A minibinder for the sulfurtransferase complex subunit TusB

Target, Acinetobacter TusB: MLISTLFLIQSDYSSASTKLVQLQPLLQCSDSVVLMGDAVLHAQHDALQHVERLYVLDTDAALLTPQLPTHIQVISYAQFADICLAHTRCMSIK

Starting binder: NEEEEEEVKILYFPKSDNETIKIVIKIRKRTATIYLYLIENGEEEFLDSVTIPRSKLQKAALLALQSYKLIEEGDENAISKFINKVRKLQ

The two are predicted to dock like this:
Amino acid sequence: MLISTLFLIQSDYSSASTKLVQLQPLLQCSDSVVLMGDAVLHAQHDALQHVERLYVLDTDAALLTPQLPTHIQVISYAQFADICLAHTRCMSIK
Amino acid sequence: NEEEEEEVKILYFPKSDNETIKIVIKIRKRTATIYLYLIENGEEEFLDSVTIPRSKLQKAALLALQSYKLIEEGDENAISKFINKVRKLQ
């Protein structure tokens, strides 16, 4: 596992579903996903069901319903920086 | 073995349809060097580099993530603000 990618999903709500579908076949087991802004509303998207490390920033967590706790980890900005540094690359997807 | 492992982290932040900011962080035992590039139409242009203490890496990563948020918000000075703030970590 020499390459690990942190994908930042920053797409607006209407385009994020397509971006997640396009991303799904490219995900490796070492990869992680951060949903940001309105993309958080896609937290239950089928393309994410096999993502082991799925993150949402605490500043965006208000968009999550408290009834649907899943494999999603809510993180601070400081944890976000640490997670970013734990991967070999970070790629923003808009 | 005390070989100096140089870890490399690469961040790709789209700025516009044809421009991407590439940040390369080369991490050594005591220092890290942050290289900043503009990718424009597939061509990479070196913009600047800054060497900081390794202990400041988390703060530099925070600044990079905040700068990308500013780019998304349309701040034309986000990159210069990033560089200036990182230079203060030296």

All structures and effects on binding described here were predicted by a model, not measured in a laboratory.

1. Lys9Tyr replaced a lysine in the binder's first strand that hydrogen-bonded to the target backbone at Leu85 and His87 and touched Leu85 and Thr88. The mutation greatly weakened predicted binding. No reliable pose emerged, perhaps because tyrosine could not reproduce the flexible amine's hydrogen bonds.

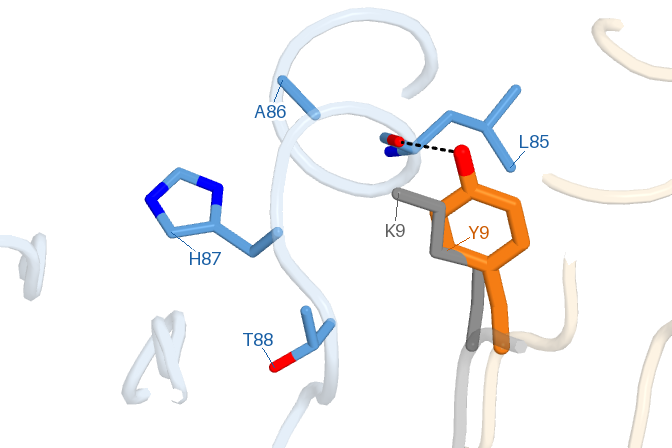
Lys9Tyr, with the old side chain gray, the new one orange, and target Leu85 through Thr88 blue. Only one of the repeated predictions is pictured each time, with dashes for its possible hydrogen bonds; a bond that most other predictions lack is treated as absent in the text.

2. Val8Leu/Leu65Thr/Lys69Leu/Glu72Tyr altered that strand and the first helix. Binder Leu65 lay against target Tyr77, Phe80 and Ala81, and Glu72 against target Lys94; the others made only glancing contact. With these mutations, predicted affinity fell steeply. Leu69 reached target Tyr77 and Tyr72 added target Gln10, but Thr65 kept only Phe80. Lost hydrophobic packing was a plausible, though not isolated, cause.

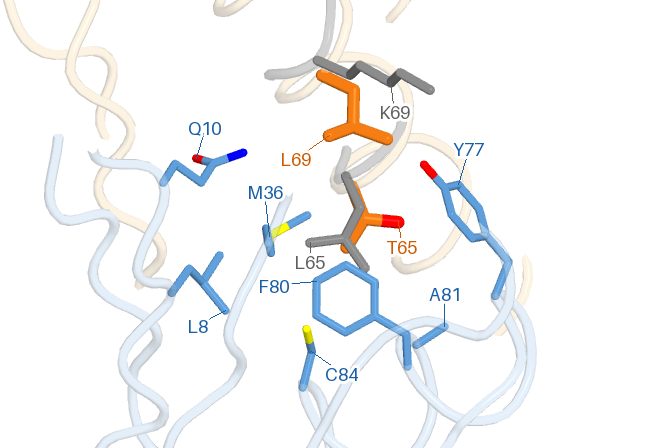
Leu65Thr/Lys69Leu with target Tyr77, Phe80 and Ala81.

3. Lys69Trp enlarged a helix residue that grazed target Tyr77. Compared with the incumbent, still the starting design, it produced roughly equivalent modelled binding and was not kept. Trp69 met target Met36 while binder Leu65 lost target Ala81, possibly an even trade.

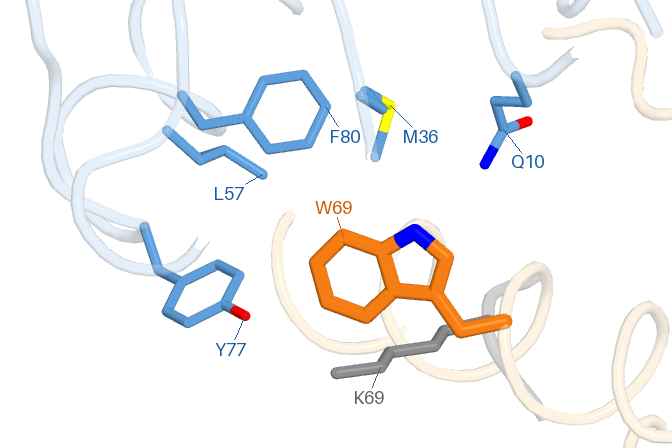
Lys69Trp with target Met36, Tyr77 and Phe80.

4. Ile10Phe/Glu72Arg changed a strand residue paired with the target backbone at Thr88 and Cys90, and the helix glutamate beside target Lys94. The variant's predicted affinity increased, and it became the incumbent. Phe10 preserved the pairing and lay against target Arg89, while Arg72 hydrogen-bonded to the backbone of target Gln10, despite nearing the like charge of target Lys19. Aromatic rings pack well against arginine, but either mutation could have been responsible.

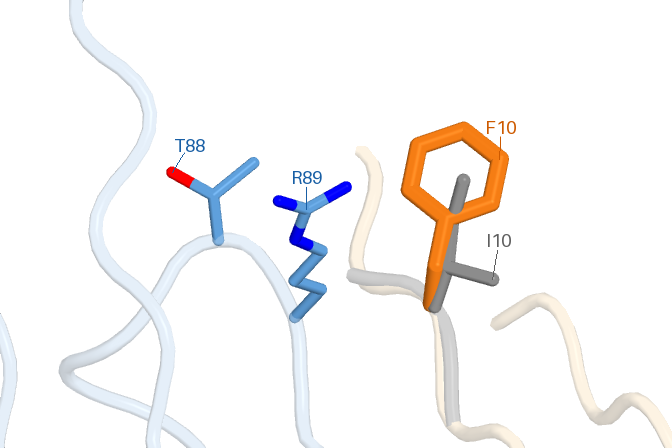
Ile10Phe with target Thr88 and Arg89.

5. Tyr12Glu/Phe13Leu removed neighbouring rings from the strand: Tyr12 rested on target Met91, and Phe13 brushed target Leu8 and Cys90. The model put affinity far lower than before. Glu12 still paired with the backbone of target Cys90 but lost Met91, and Leu13 made no lasting contact, suggesting that strand pairing needed support from side-chain packing.

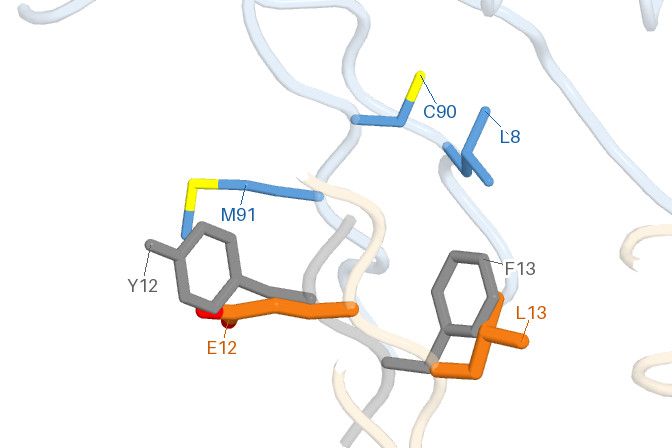
Tyr12Glu/Phe13Leu with target Leu8, Cys90 and Met91.

6. Leu11Trp/Tyr12Glu replaced the strand leucine touching target Cys84 and Cys90, along with the tyrosine on target Met91. The pair sharply weakened computed binding. Trp11 added target Leu85, but Glu12 again lost Met91. The recurring glutamate was suspect, although crowding by tryptophan could also have contributed.

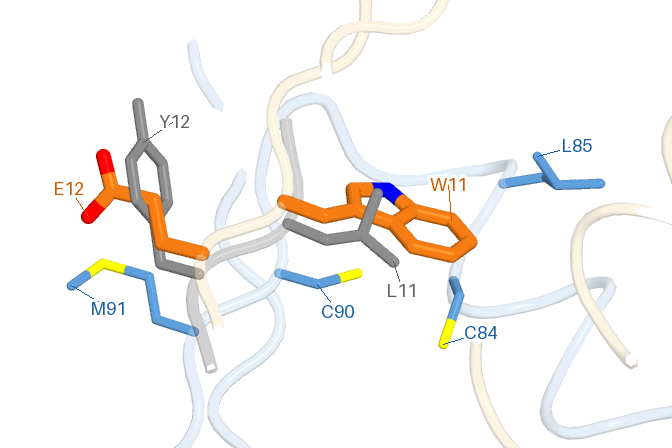
Leu11Trp/Tyr12Glu with target Cys84, Leu85, Cys90 and Met91.

7. Phe10Ala/Ala61Arg shortened the strand residue on target Arg89 and lengthened a helix alanine facing target Ala81 and Leu85. When the binder carried both, its expected affinity fell heavily, and the complex could not be placed with confidence. Either losing the ring or forcing a long, charged side chain against a nonpolar patch might have explained this.

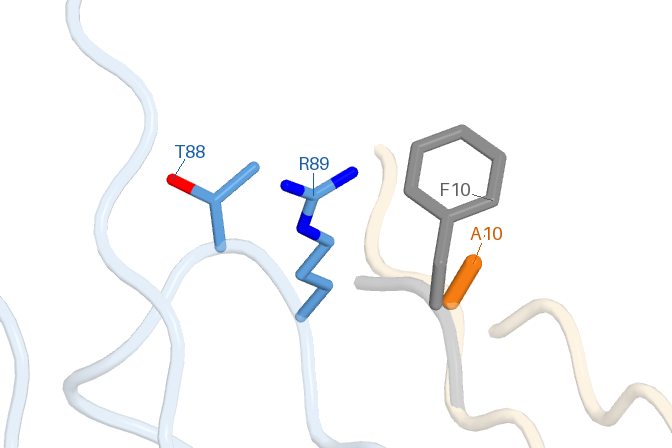
Phe10Ala, overlaid on the earlier pose, with target Thr88 and Arg89.

8. Leu57Thr/Leu65Asp/Tyr68Leu/Lys69Val remade the helix face. Leu57 had touched target Leu85; Leu65, target Phe80, Ala81 and Cys84; Tyr68, target Leu8, Met36 and Ser92; and Lys69, faintly, target Tyr77. Relative to the incumbent, the variant produced much looser predicted binding. Thr57 held Leu85 and Val69 met Tyr77, but Leu68 lost the hydrogen bond to Ser92. Asp65 bonded to the Ala81 backbone and lost Cys84; burying its charge was probably among the costs.

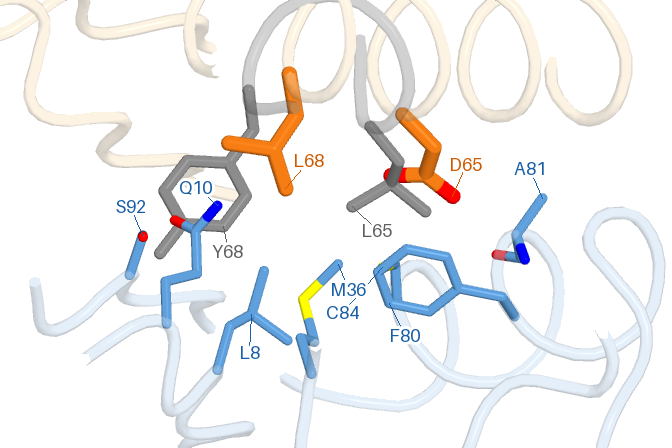
Leu65Asp/Tyr68Leu with target Met36, Phe80, Ala81 and Ser92.

9. Phe13Asn/Leu65Met exchanged the strand ring near target Leu8 and the helix leucine on target Phe80, Ala81 and Cys84. The variant's computed affinity decreased greatly. With no dependable pose, contacts offered no explanation, though a polar amide may have suited these nonpolar surroundings poorly.

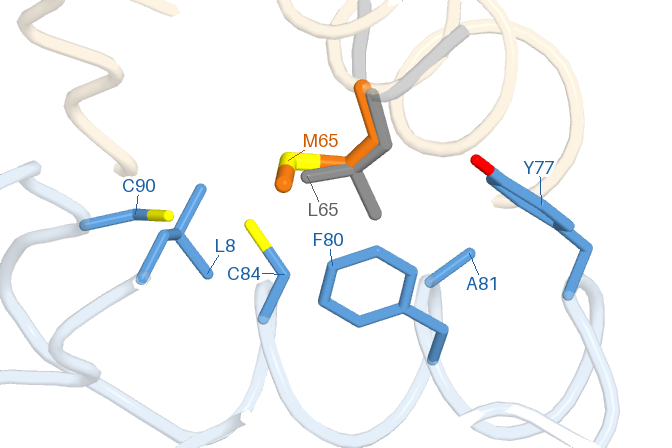
Leu65Met, overlaid on the earlier pose, with target Phe80, Ala81 and Cys84.

10. Leu11Met put an unbranched side chain at the strand position facing target Cys84 and Cys90. The model suggested lower affinity than before. Methionine touched the same cysteines, so the difference may have lain in leucine's shape and lesser flexibility.

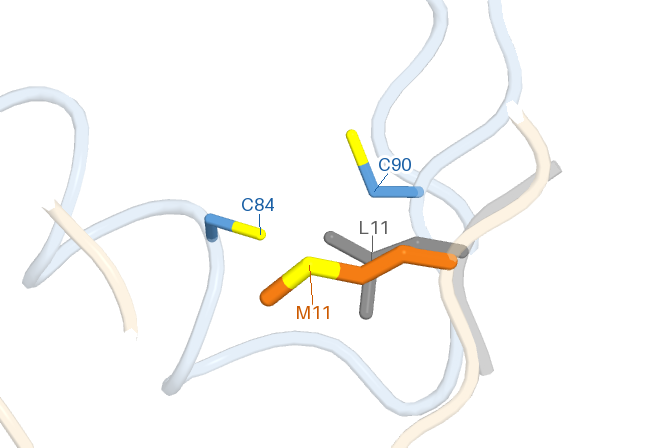
Leu11Met with target Cys84 and Cys90.

11. Leu57Trp enlarged the helix residue resting on target Leu85. It severely weakened predicted binding and left the pose uncertain. The indole was possibly too bulky for a site where leucine met leucine.

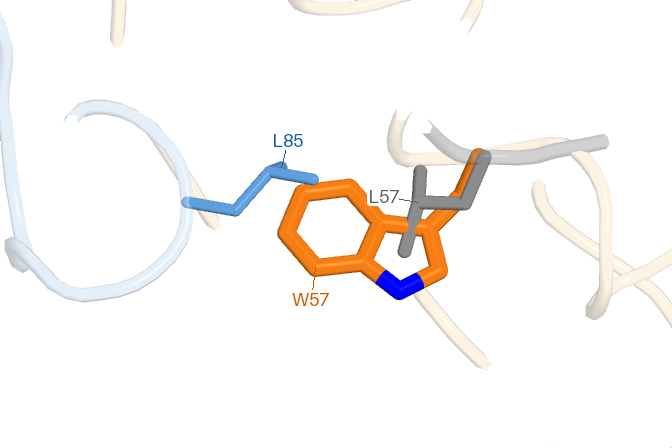
Leu57Trp, overlaid on the earlier pose, with target Leu85.

12. Val8Leu/Asp17Asn/Leu65Ile/Gln66Met changed the helix leucine on target Phe80, Ala81 and Cys84, plus strand, loop and helix residues that skimmed target Thr88, Lys94 and Tyr77, respectively. With this set in the binder, modelled affinity fell. Ile65 retained leucine's partners and, like Met66, engaged Tyr77, but binder Gln58, Ala61 and Arg72 lost interactions. A shift in how the helix sat may have outweighed the gains.

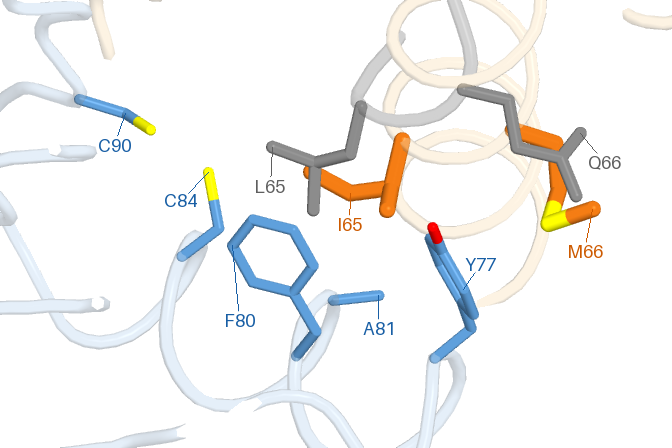
Leu65Ile/Gln66Met with target Tyr77, Phe80, Ala81 and Cys84.

13. Arg72Asn shortened the helix residue bonded to the backbone of target Gln10. Against the incumbent it produced about equivalent predicted binding and was not adopted. Asn72 also hydrogen-bonded to Gln10, without a like charge near target Lys19, so a positive charge appeared dispensable here.

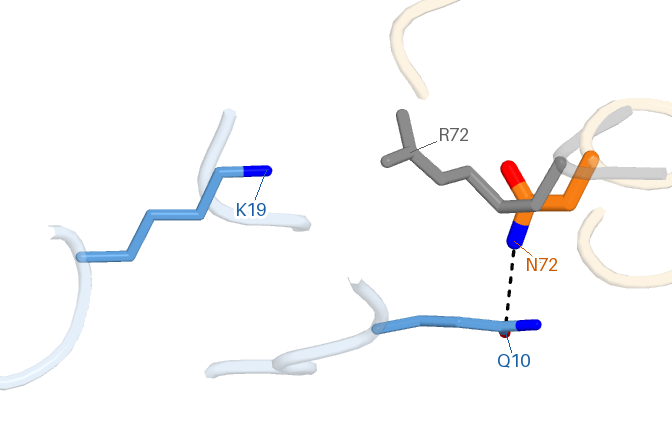
Arg72Asn with target Gln10 and Lys19.

14. Pro14Val replaced a strand proline lying against target Ser92 and Lys94. Predicted affinity increased, and the variant became the incumbent. The backbones of binder Val14 and Tyr12 now hydrogen-bonded to Ser92, although binder Tyr68 ceased to, and binder Phe13 settled onto target Leu8. Valine favors strands and has the backbone NH that proline lacks, which probably extended the pairing.

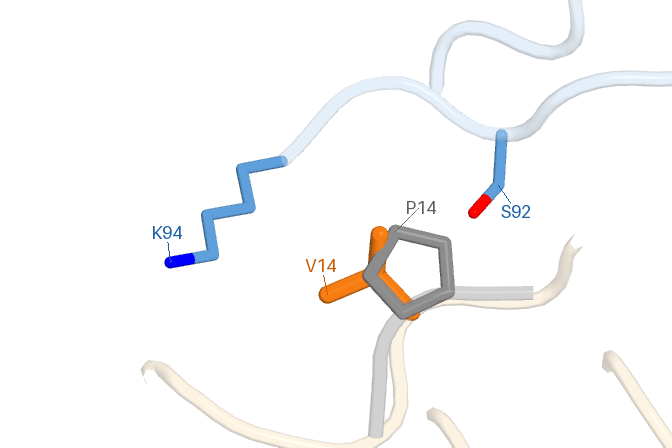
Pro14Val with target Ser92 and Lys94.

15. Gln58Arg/Gln66Glu/Tyr68His/Arg72Met ran along the helix. Gln58 had hydrogen-bonded to target Asp82, Gln66 touched target Tyr77, Tyr68 covered target Leu8, Met36 and Ser92, and Arg72 engaged target Gln10. The model placed affinity higher than before, and all four mutations were carried forward. Arg58 formed a salt bridge with Asp82, while Glu66 largely withdrew. His68 kept Leu8 and Met36 and hydrogen-bonded to Gln10, and Met72 lay across Gln10 and Met36. Charge pairing and a closer match to this partly polar patch may both have helped.

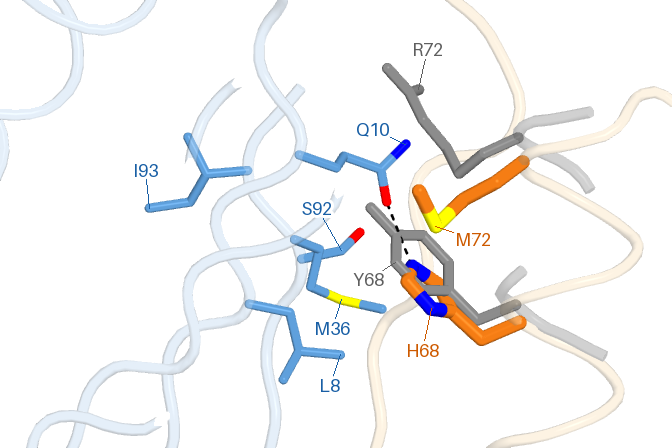
Tyr68His/Arg72Met with target Leu8, Gln10, Met36 and Ser92.

16. Lys15Ala trimmed a strand residue that scarcely reached target Lys94. It left predicted binding essentially unchanged and was not retained. Ala15 hydrogen-bonded to Lys94 through its backbone, and the side chain seemed to matter little.

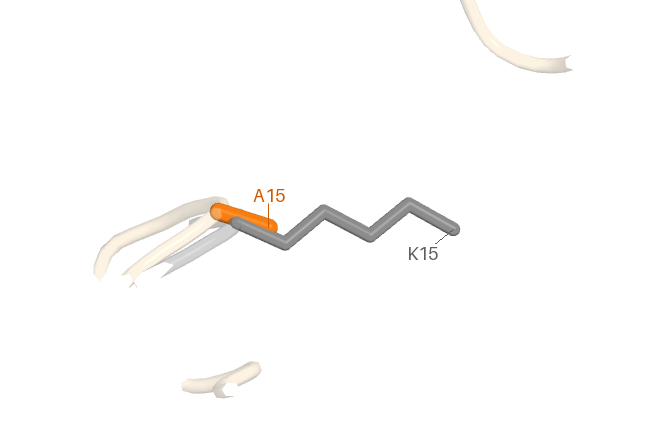
The binder at Lys15Ala.

17. Ala64Leu/Phe82Tyr altered residues in the binder's first and second helices, neither in steady contact with the target. With both present, expected affinity fell. The new residues also stayed clear, but binder Leu11 lost target Cys84 and Val14 its bond to target Ser92. Despite gains elsewhere, altered packing within the binder may have displaced the strand.

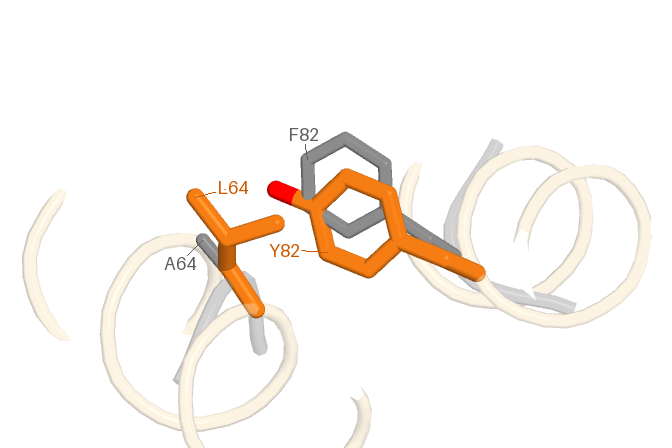
The binder at Ala64Leu/Phe82Tyr.

18. Leu11Lys introduced a charge at the strand position touching target Cys84. Compared with the incumbent, it produced far looser modelled binding. Lys11 reached target Cys90 as well as Cys84, so lost contacts were not the explanation; stripping water from its charged amine was the likelier cost.

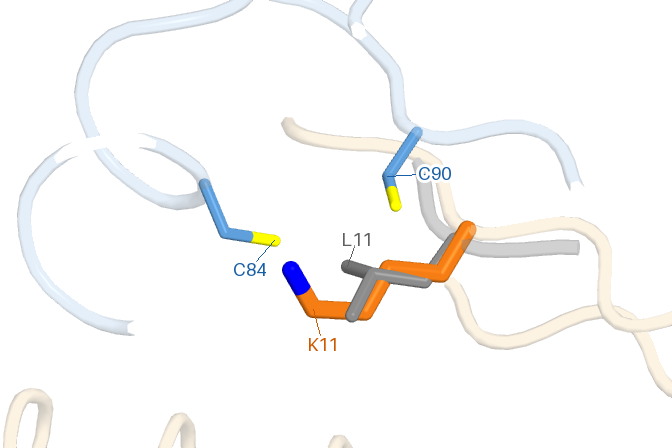
Leu11Lys with target Cys84 and Cys90.

The best design carried Ile10Phe/Pro14Val/Gln58Arg/Gln66Glu/Tyr68His/Glu72Met. Its interface was modelled with confidence, and its predicted binding was far better than at the start.

Final binder: NEEEEEEVKFLYFVKSDNETIKIVIKIRKRTATIYLYLIENGEEEFLDSVTIPRSKLRKAALLALESHKLIMEGDENAISKFINKVRKLQ

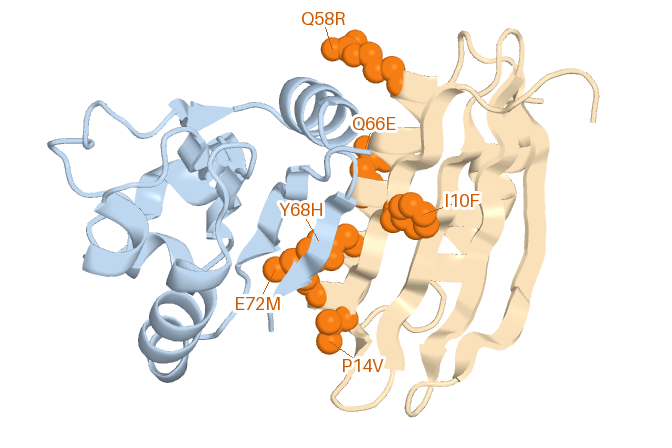
The final complex, with the target pale blue, the binder pale orange, and side chains that differ from the start as orange spheres.

The predictions favored a binder strand paired with target Thr88 through Ser92. Single mutations supported lysine at binder position 9 for bonding to the target backbone, leucine at 11 against target Cys84, and valine over proline at 14. Aromatic residues at 10, 12 and 13 also appeared suitable, though they were tested only in combinations.

On the binder helix, the favored arrangement set Leu57, a small Ala61 and Leu65 against the nonpolar face running from target Tyr77 to Leu85. It paired Arg58 with target Asp82, and His68 and Met72 with target Gln10 and Met36, these being supported as a group. Binder positions 15, 69 and 72 tolerated substitution. The predictions argued against charge at 11 and tryptophan at 57 and, less directly, against glutamate at 12, polar residues at 65, and added bulk at 61 or 64.